Biochemist: How does a small protein grip a surface where greasy helical side chains sit among histidines, arginines and glutamates? It has to cover the first kind without leaving the others short of polar partners. Our target is a DUF2470 domain-containing protein from Rhizopus, possibly just one domain of it.

The target sequence: MSDPILPHSPSISAYMSVHEATNLAYVRYFGQVDQATKATFKSLNARQFTLDYTLSDGTTGQVSIPFKTPLTDRQEVRPVLESMAKEAEDALGLVRKEMMFF

The starting minibinder: SEEEAAERLARLFLAARRGGDYPFFGLPDNKEELEQTIRMLRIIIRIFRREGLDPELLAALENILREFEAELRRLEAEEARQ

Predicted starting complex, target first:
């Protein structure tokens, strides 16, 4: 009954925190907060991930976005988050950034 | 070389940061990728500290490095138990 993703939340959230445009797309599309102007990835577990957001007037809030199915190991996180980012960015009409590898 | 690649990436981070667009190295999925990313982060952070660049981004990169190092130790402990 343990959550296989929760122990990895600090490292994954730290990584995601610098992907500002992606985080905003999650909040606007999946979170239905169209008016958000900033978003920060805060945490995740096997069932959902949570972001803080800011509106243009400085109002702040928080939204949790469920995964379609609960994740079963940490290797699922990257492809699922990338797939959701693609869906959100495509729906919002945004140009996708290509990932660079070393 | 890895150092040359990290220096180019650091410059790309700086060039893209203002628009919220910058290249990144992908979330590591395995120990080898994690080790490589840690090495690159150390170089990038050294450059940012030396040049006094973007203290907010530097703090975020330092946080990522700290959490990735902890994750690597966790993976190594799991391997030792197998």
């Amino acid at each position: 009954m343990s959550d296989p993703i929760l122990p990895h939340s600090p490292s994954i959230s730290a990584y995601m925190s610098v992907h500002e445009a992606t985080n905003l797309a999650y909040v606007r599309y999946f979170g239905q907060v169209d008016q958000a102007t900033k978003a920060t990835f805060k945490s995740l577990n096997a069932r959902q991930f949570t972001l803080d957001y800011t509106l243009s007037d400085g109002t702040t809030g928080q939204v949790s976005i469920p995964f379609k199915t609960p994740l079963t190991d940490r290797q699922e996180v990257r492809p699922v988050l990338e797939s959701m980012a693609k869906e959100a960015e495509d729906a919002l009409g945004l140009v996708r950034k290509e990932m660079m590898f070393f | 070389s890895e150092e040359e690649a990290a220096e180019r990436l650091a410059r790309l981070f700086l060039a893209a940061r203002r628009g919220g667009d910058y290249p990144f190295f992908g979330l590591p999925d395995n120990k080898e990728e994690l080790e490589q990313t840690i090495r690159m982060l150390r170089i990038i952070i050294r450059i940012f500290r030396r040049e006094g660049l973007d203290p907010e981004l530097l703090a975020a990169l330092e946080n990522i490095l700290r959490e990735f190092e902890a994750e690597l130790r966790r993976l190594e402990a799991e391997e030792a138990r197998q």

Structural biologist: The structures, and whether each change helps or hurts binding, come from computation and have no measurement behind them. Changed residues are always the binder's, and each candidate is compared with the working design, the best so far.

Biochemist: What about D21->S, P23->E and E71->R? Loop residues D21 and P23 touch target K97 and M100, while E71, in helix 3, hydrogen-bonds to target H8.

Structural biologist: The trio is predicted to diminish binding sharply. No reliable pose emerges, so no single change can be blamed.

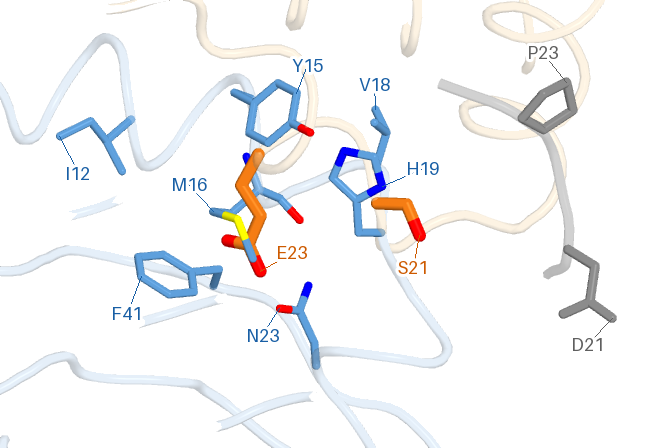
D21->S and P23->E overlaid on the earlier pose near target Y15, V18 and H19, with old side chains gray, new ones orange and target residues blue. Only one of the repeated predictions is pictured each time, with dashes for its possible hydrogen bonds; a bond that most other predictions lack is treated as absent in the text.

Biochemist: Take G26->Y, I64->F and E71->Q. Loop residue G26 grazes target Y15, R78, M99 and M100, and I64, in helix 3, rests on target A14, Y15 and V18.

Structural biologist: This is a far poorer predicted binder, with no dependable placement. Two added rings might crowd the interface.

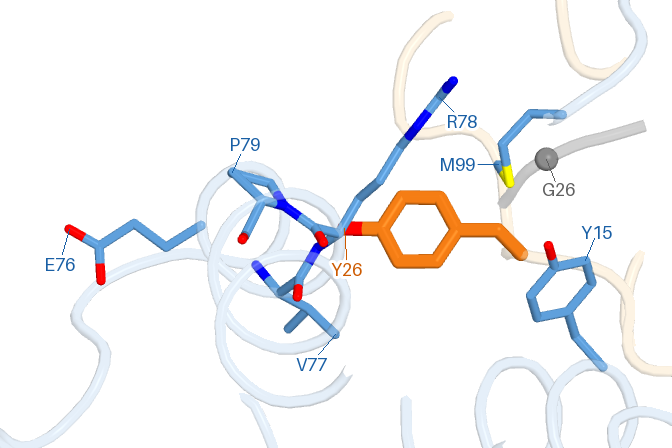
G26->Y overlaid on the earlier pose near target Y15, R78 and M99.

Biochemist: And G26->P, I64->A and L75->I? L75, in helix 3, has no lasting target contact.

Structural biologist: They are predicted to destabilize the complex severely, leaving the pose uncertain. Alanine may strip away useful packing at 64, but that change isn't isolated.

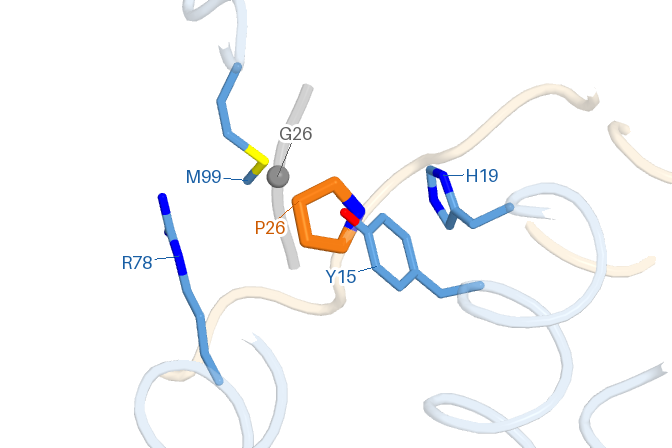
G26->P overlaid on the earlier pose near target Y15, H19, R78 and M99.

Biochemist: What does E56->R do alone? That helix 3 glutamate makes no steady contact with the target.

Structural biologist: It is predicted to impair binding greatly. No trustworthy pose remains, and the contacts don't explain why.

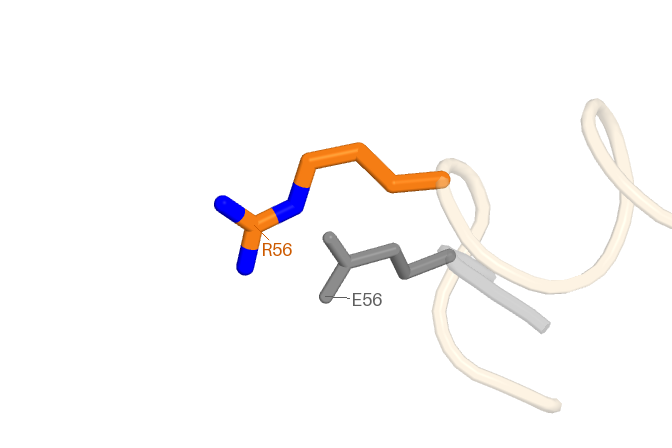
E56->R overlaid on the earlier pose, with no target residue close enough to draw.

Biochemist: Consider N63->F in helix 3, where asparagine just brushes target A14.

Structural biologist: The result is a much poorer predicted binder without a reliable pose. So light a contact offers little explanation.

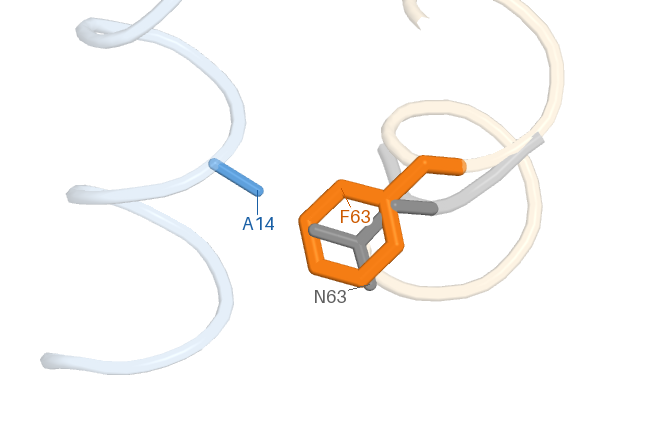
N63->F beside target A14.

Biochemist: How about D29->Q? This loop aspartate lies against target R78, and its backbone hydrogen-bonds to target Q75.

Structural biologist: That is predicted to boost binding, and the candidate becomes the working design. Glutamine keeps both contacts and adds a hydrogen bond to the backbone of Q75, plausibly through its longer reach and amide donor. Elsewhere, binder F13 and Y22 gain target V18 and H19, while P23 leaves M100.

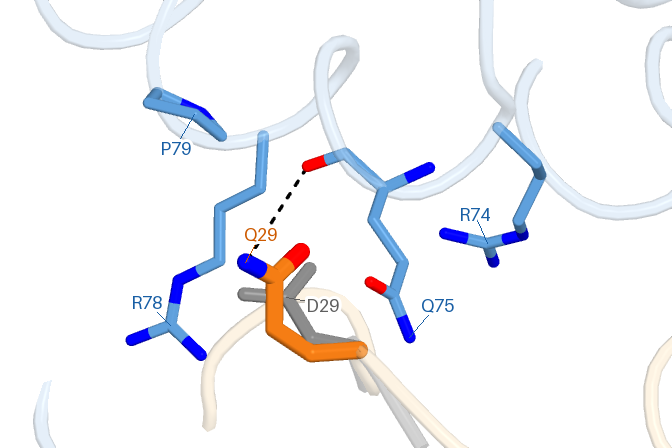
D29->Q with target R74, Q75, R78 and P79.

Biochemist: Now Y22->D, P23->A and G26->P, all in the loop. Y22 rests on target V18 and H19, P23 on H19, and G26 skims Y15, R78, M100 and F101.

Structural biologist: Together they are predicted to stabilize the complex, so all three join Q29 in the working design. D22 packs against target H19 and A21 and hydrogen-bonds to the backbone of E20, A21 and T22, plus the T22 side chain. A carboxylate suits the exposed amides at a helix's start, so it probably acts as a cap. P26 lies against target R78 and M99 and may stiffen the loop, while A23 only grazes M99. Binder E33 also gains a salt bridge to R78. The credit can't be divided, though proline's presence in an earlier loss evidently doesn't rule it out.

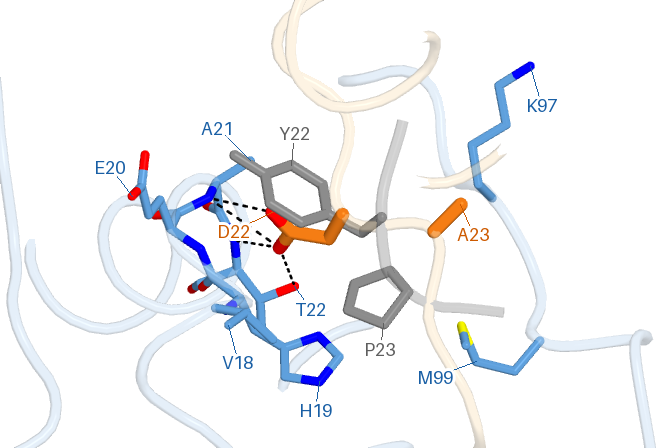
Y22->D and P23->A with target H19, E20, A21, T22 and M99.

Biochemist: What of A5->L, at a helix 1 position with no regular target contact?

Structural biologist: Predicted binding is essentially unchanged, and A5 stays. Leucine reaches target F102, but binder F25 and Q36 lose that ring, so the trade may cancel out.

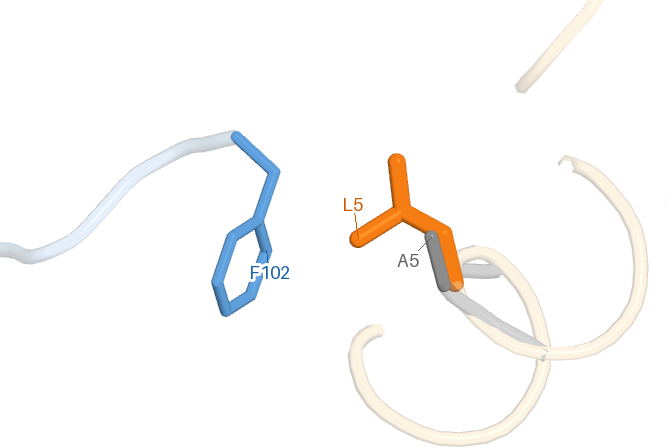
A5->L beside target F102.

Biochemist: And E71->Q by itself, where glutamate hydrogen-bonds to target H8?

Structural biologist: It is predicted to diminish binding. Glutamine merely brushes target P7, H8 and S11, and binder Q36 loses F102. The charged carboxylate is probably the better partner for histidine, which also fits the earlier arginine candidate.

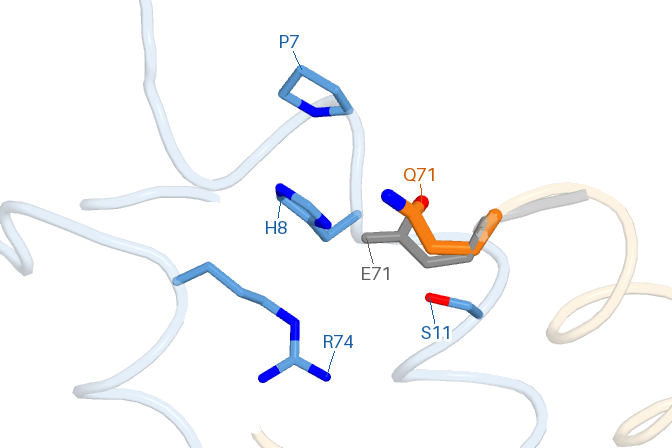
E71->Q with target P7, H8, S11 and R74.

Biochemist: Take F24->A, Q36->H and I64->A. Loop residue F24 covers target Y15, V18 and H19. Q36, in helix 2, meets F102, and I64 still sits on A14, Y15 and V18.

Structural biologist: That makes a far poorer predicted binder. A24 touches target M99 instead, H36 has no stable partner, and A64 keeps only A14. Binder F13 and L61 pick up V18, but uncovering Y15 from two sides likely costs more.

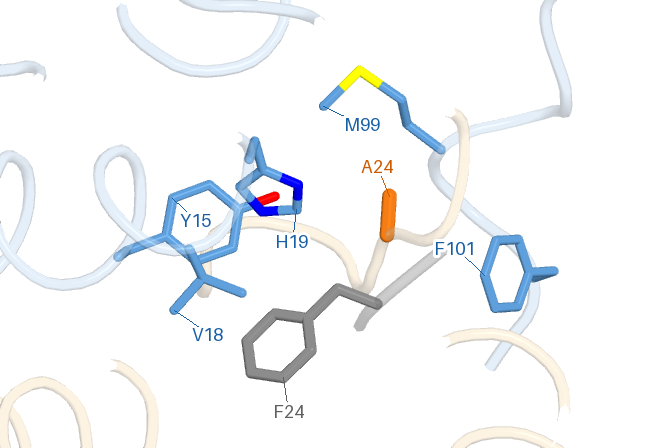
F24->A with target Y15, V18, H19, M99 and F101.

Biochemist: What about E33->W, E67->V and F68->V? E33, in helix 2, pairs with target R78. In helix 3, E67 lies along target P10, S11 and A14, and F68 against S11 and Y15.

Structural biologist: The set is predicted to destabilize the complex badly, with no convincing pose. Losing the charge pair or shortening either helix 3 side chain could be responsible.

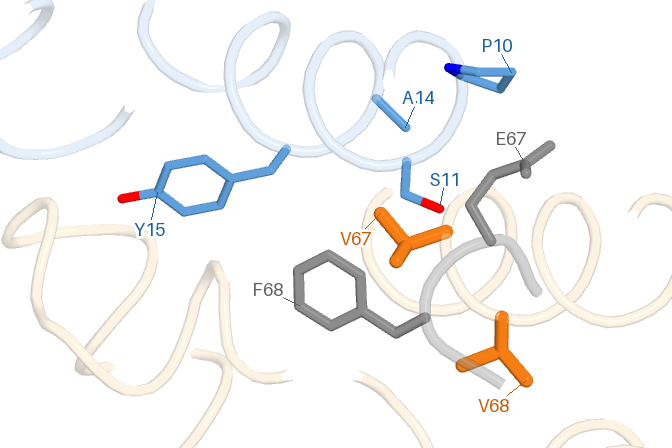
E67->V and F68->V with target P10, S11, A14 and Y15.

Biochemist: Then A23->F, T37->L and E67->Y? A23 grazes target M99, T37 in helix 2 grazes F102, and E67 has the same three neighbors.

Structural biologist: These are predicted to impair binding heavily. F23 packs against M99 and Y67 keeps the old contacts, but L37 makes none that last, and binder F25, Q36 and M40 all lose F102. Added bulk may displace the target's tail.

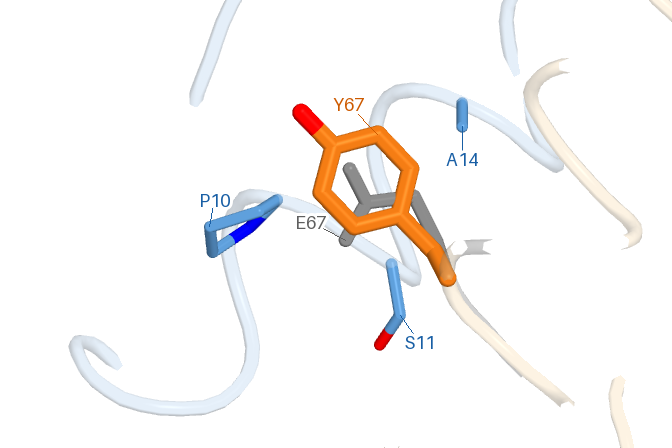
E67->Y with target P10, S11 and A14.

Biochemist: Consider L12->V, D22->Q and I64->M. L12, in helix 1, touches target F101, D22 bonds to target E20 through T22, and I64 covers A14, Y15 and V18.

Structural biologist: The candidate is a poorer predicted binder. V12 touches M99 and F101, and M64 keeps its position's contacts, but Q22 makes none of the hydrogen bonds, perhaps being too long and neutral to cap the helix. Binder F24 also loses Y15 and V18, and the E33 salt bridge disappears.

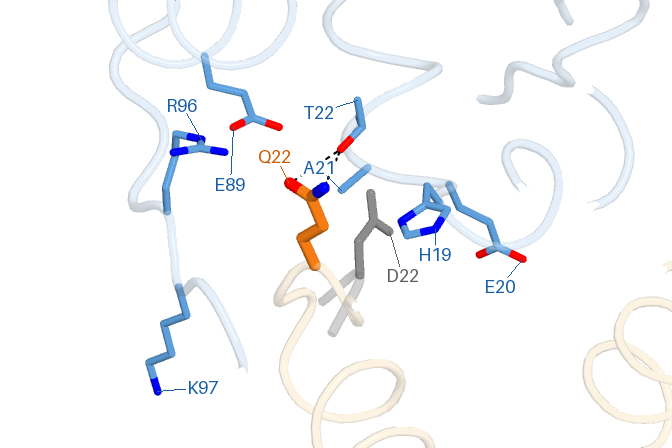
D22->Q with target H19, E20, A21, T22 and K97.

Biochemist: And L12->I, D22->N and L27->Y? Loop residue L27 nestles among target I12, Y15, R74, V77 and R78, its backbone hydrogen-bonding to Y15 and R78.

Structural biologist: They are predicted to diminish binding. Neither I12 nor N22 of the binder holds a steady contact. Y27 keeps the backbone bonds and adds a hydrogen bond to target S11, but packs only on I12 and Y15, and the E33 salt bridge is lost. Asparagine is about aspartate's size, hinting that charge matters at 22, though three changes blur that inference.

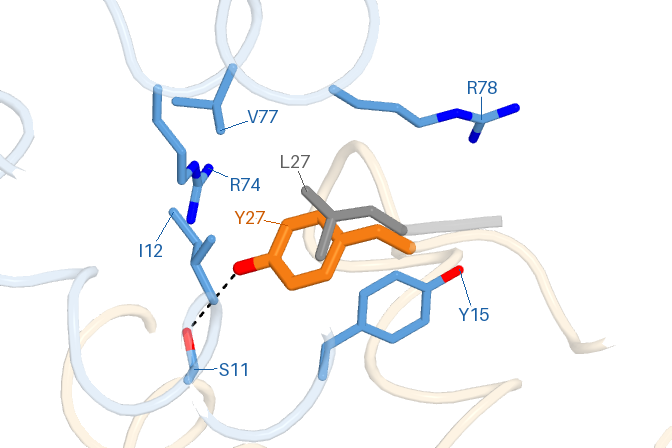
L27->Y with target S11, I12, Y15, R74, V77 and R78.

Biochemist: What does F68->V do alone, replacing the ring against target S11 and Y15?

Structural biologist: It is predicted to destabilize the complex severely, and no credible pose survives. Valine is probably too short to cover Y15, and it favors helices less. This change could by itself account for the earlier loss that included it.

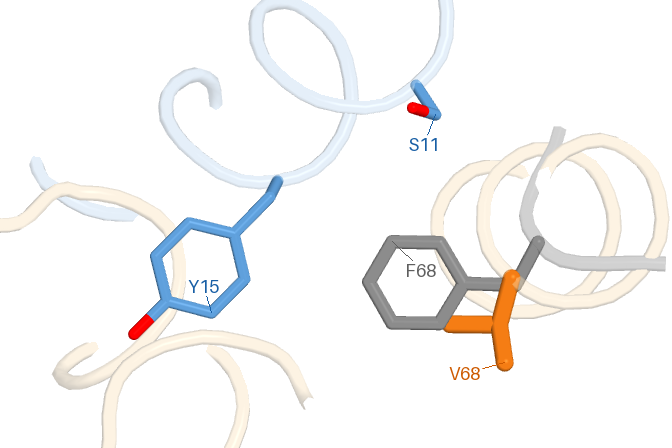
F68->V overlaid on the earlier pose near target S11 and Y15.

Biochemist: How about N63->T, at that light contact with target A14?

Structural biologist: Threonine is predicted to impair binding. It still brushes A14, while binder F24 loses Y15 and Q36 loses F102. As with phenylalanine here, the local contact doesn't explain the result.

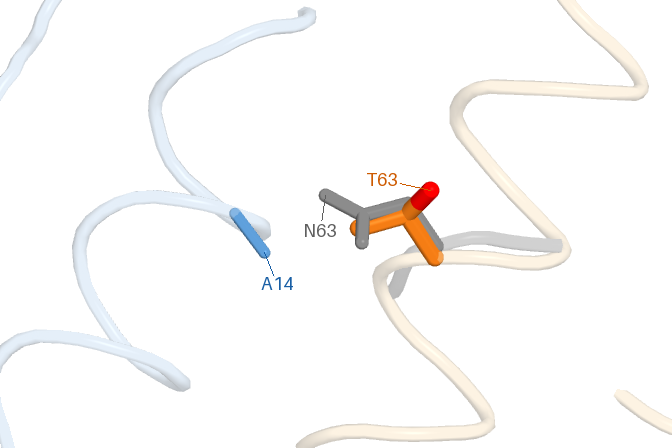
N63->T beside target A14.

Biochemist: Take Q29->D, F68->W and R74->D. Q29 now just rests on target R78, F68 meets S11 and Y15, and binder R74, in helix 3, hydrogen-bonds to target H8.

Structural biologist: This is a poorer predicted binder. D29 forms salt bridges with target R74 and R78, and W68 keeps the packing while bonding to the backbone of S11. But D74 loses H8, binder E33 loses R78, and Q36 and M40 lose F102. Those losses may outweigh the new charge pairs.

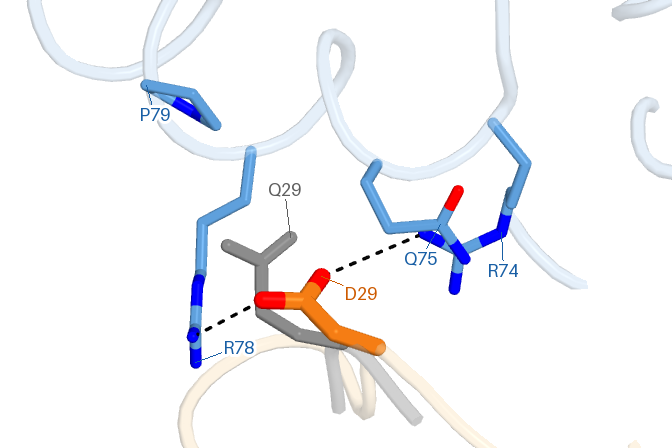
Q29->D with target R74, Q75, R78 and P79.

Biochemist: Which design comes out best?

Structural biologist: The one carrying Y22->D, P23->A, G26->P and D29->Q. It is a far better predicted binder than the start, with a confidently modelled interface.

Its sequence: SEEEAAERLARLFLAARRGGDDAFFPLPQNKEELEQTIRMLRIIIRIFRREGLDPELLAALENILREFEAELRRLEAEEARQ

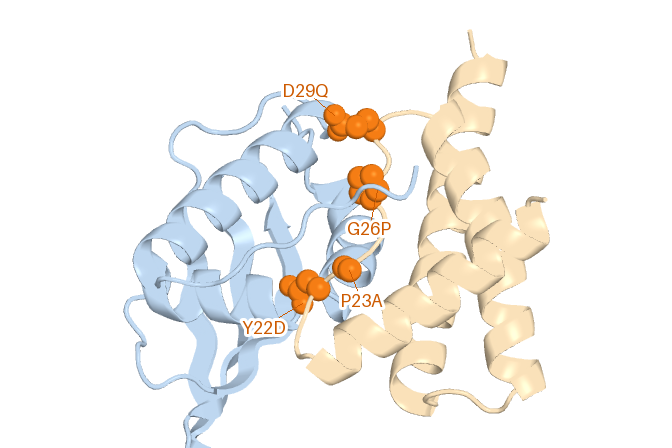
The whole final complex, with the target pale blue, the binder pale orange and side chains that differ from the start as orange spheres.

Biochemist: So what does this target want from a binder?

Structural biologist: The predictions favor hydrophobic cover around target Y15, from binder F24, L27, I64 and F68, with single-change evidence for a large side chain at 68. Binder L9, L12, F25, Q36 and M40 hold the target's tail at F101 and F102.

Around that core, they favor well-placed polar groups: aspartate at 22 for the helix start at target E20 through T22, and glutamate at 71, alongside binder R74, for target H8. Target R78 is met by proline at 26, glutamine at 29 and glutamate at 33, although the support for positions 22, 26 and 33 comes from combined changes.

They disfavor shrinking the side chains around Y15, neutralizing 22 or 71, and putting arginine at 56 or phenylalanine or threonine at 63. A new contact is not expected to help much if established ones are lost along the way.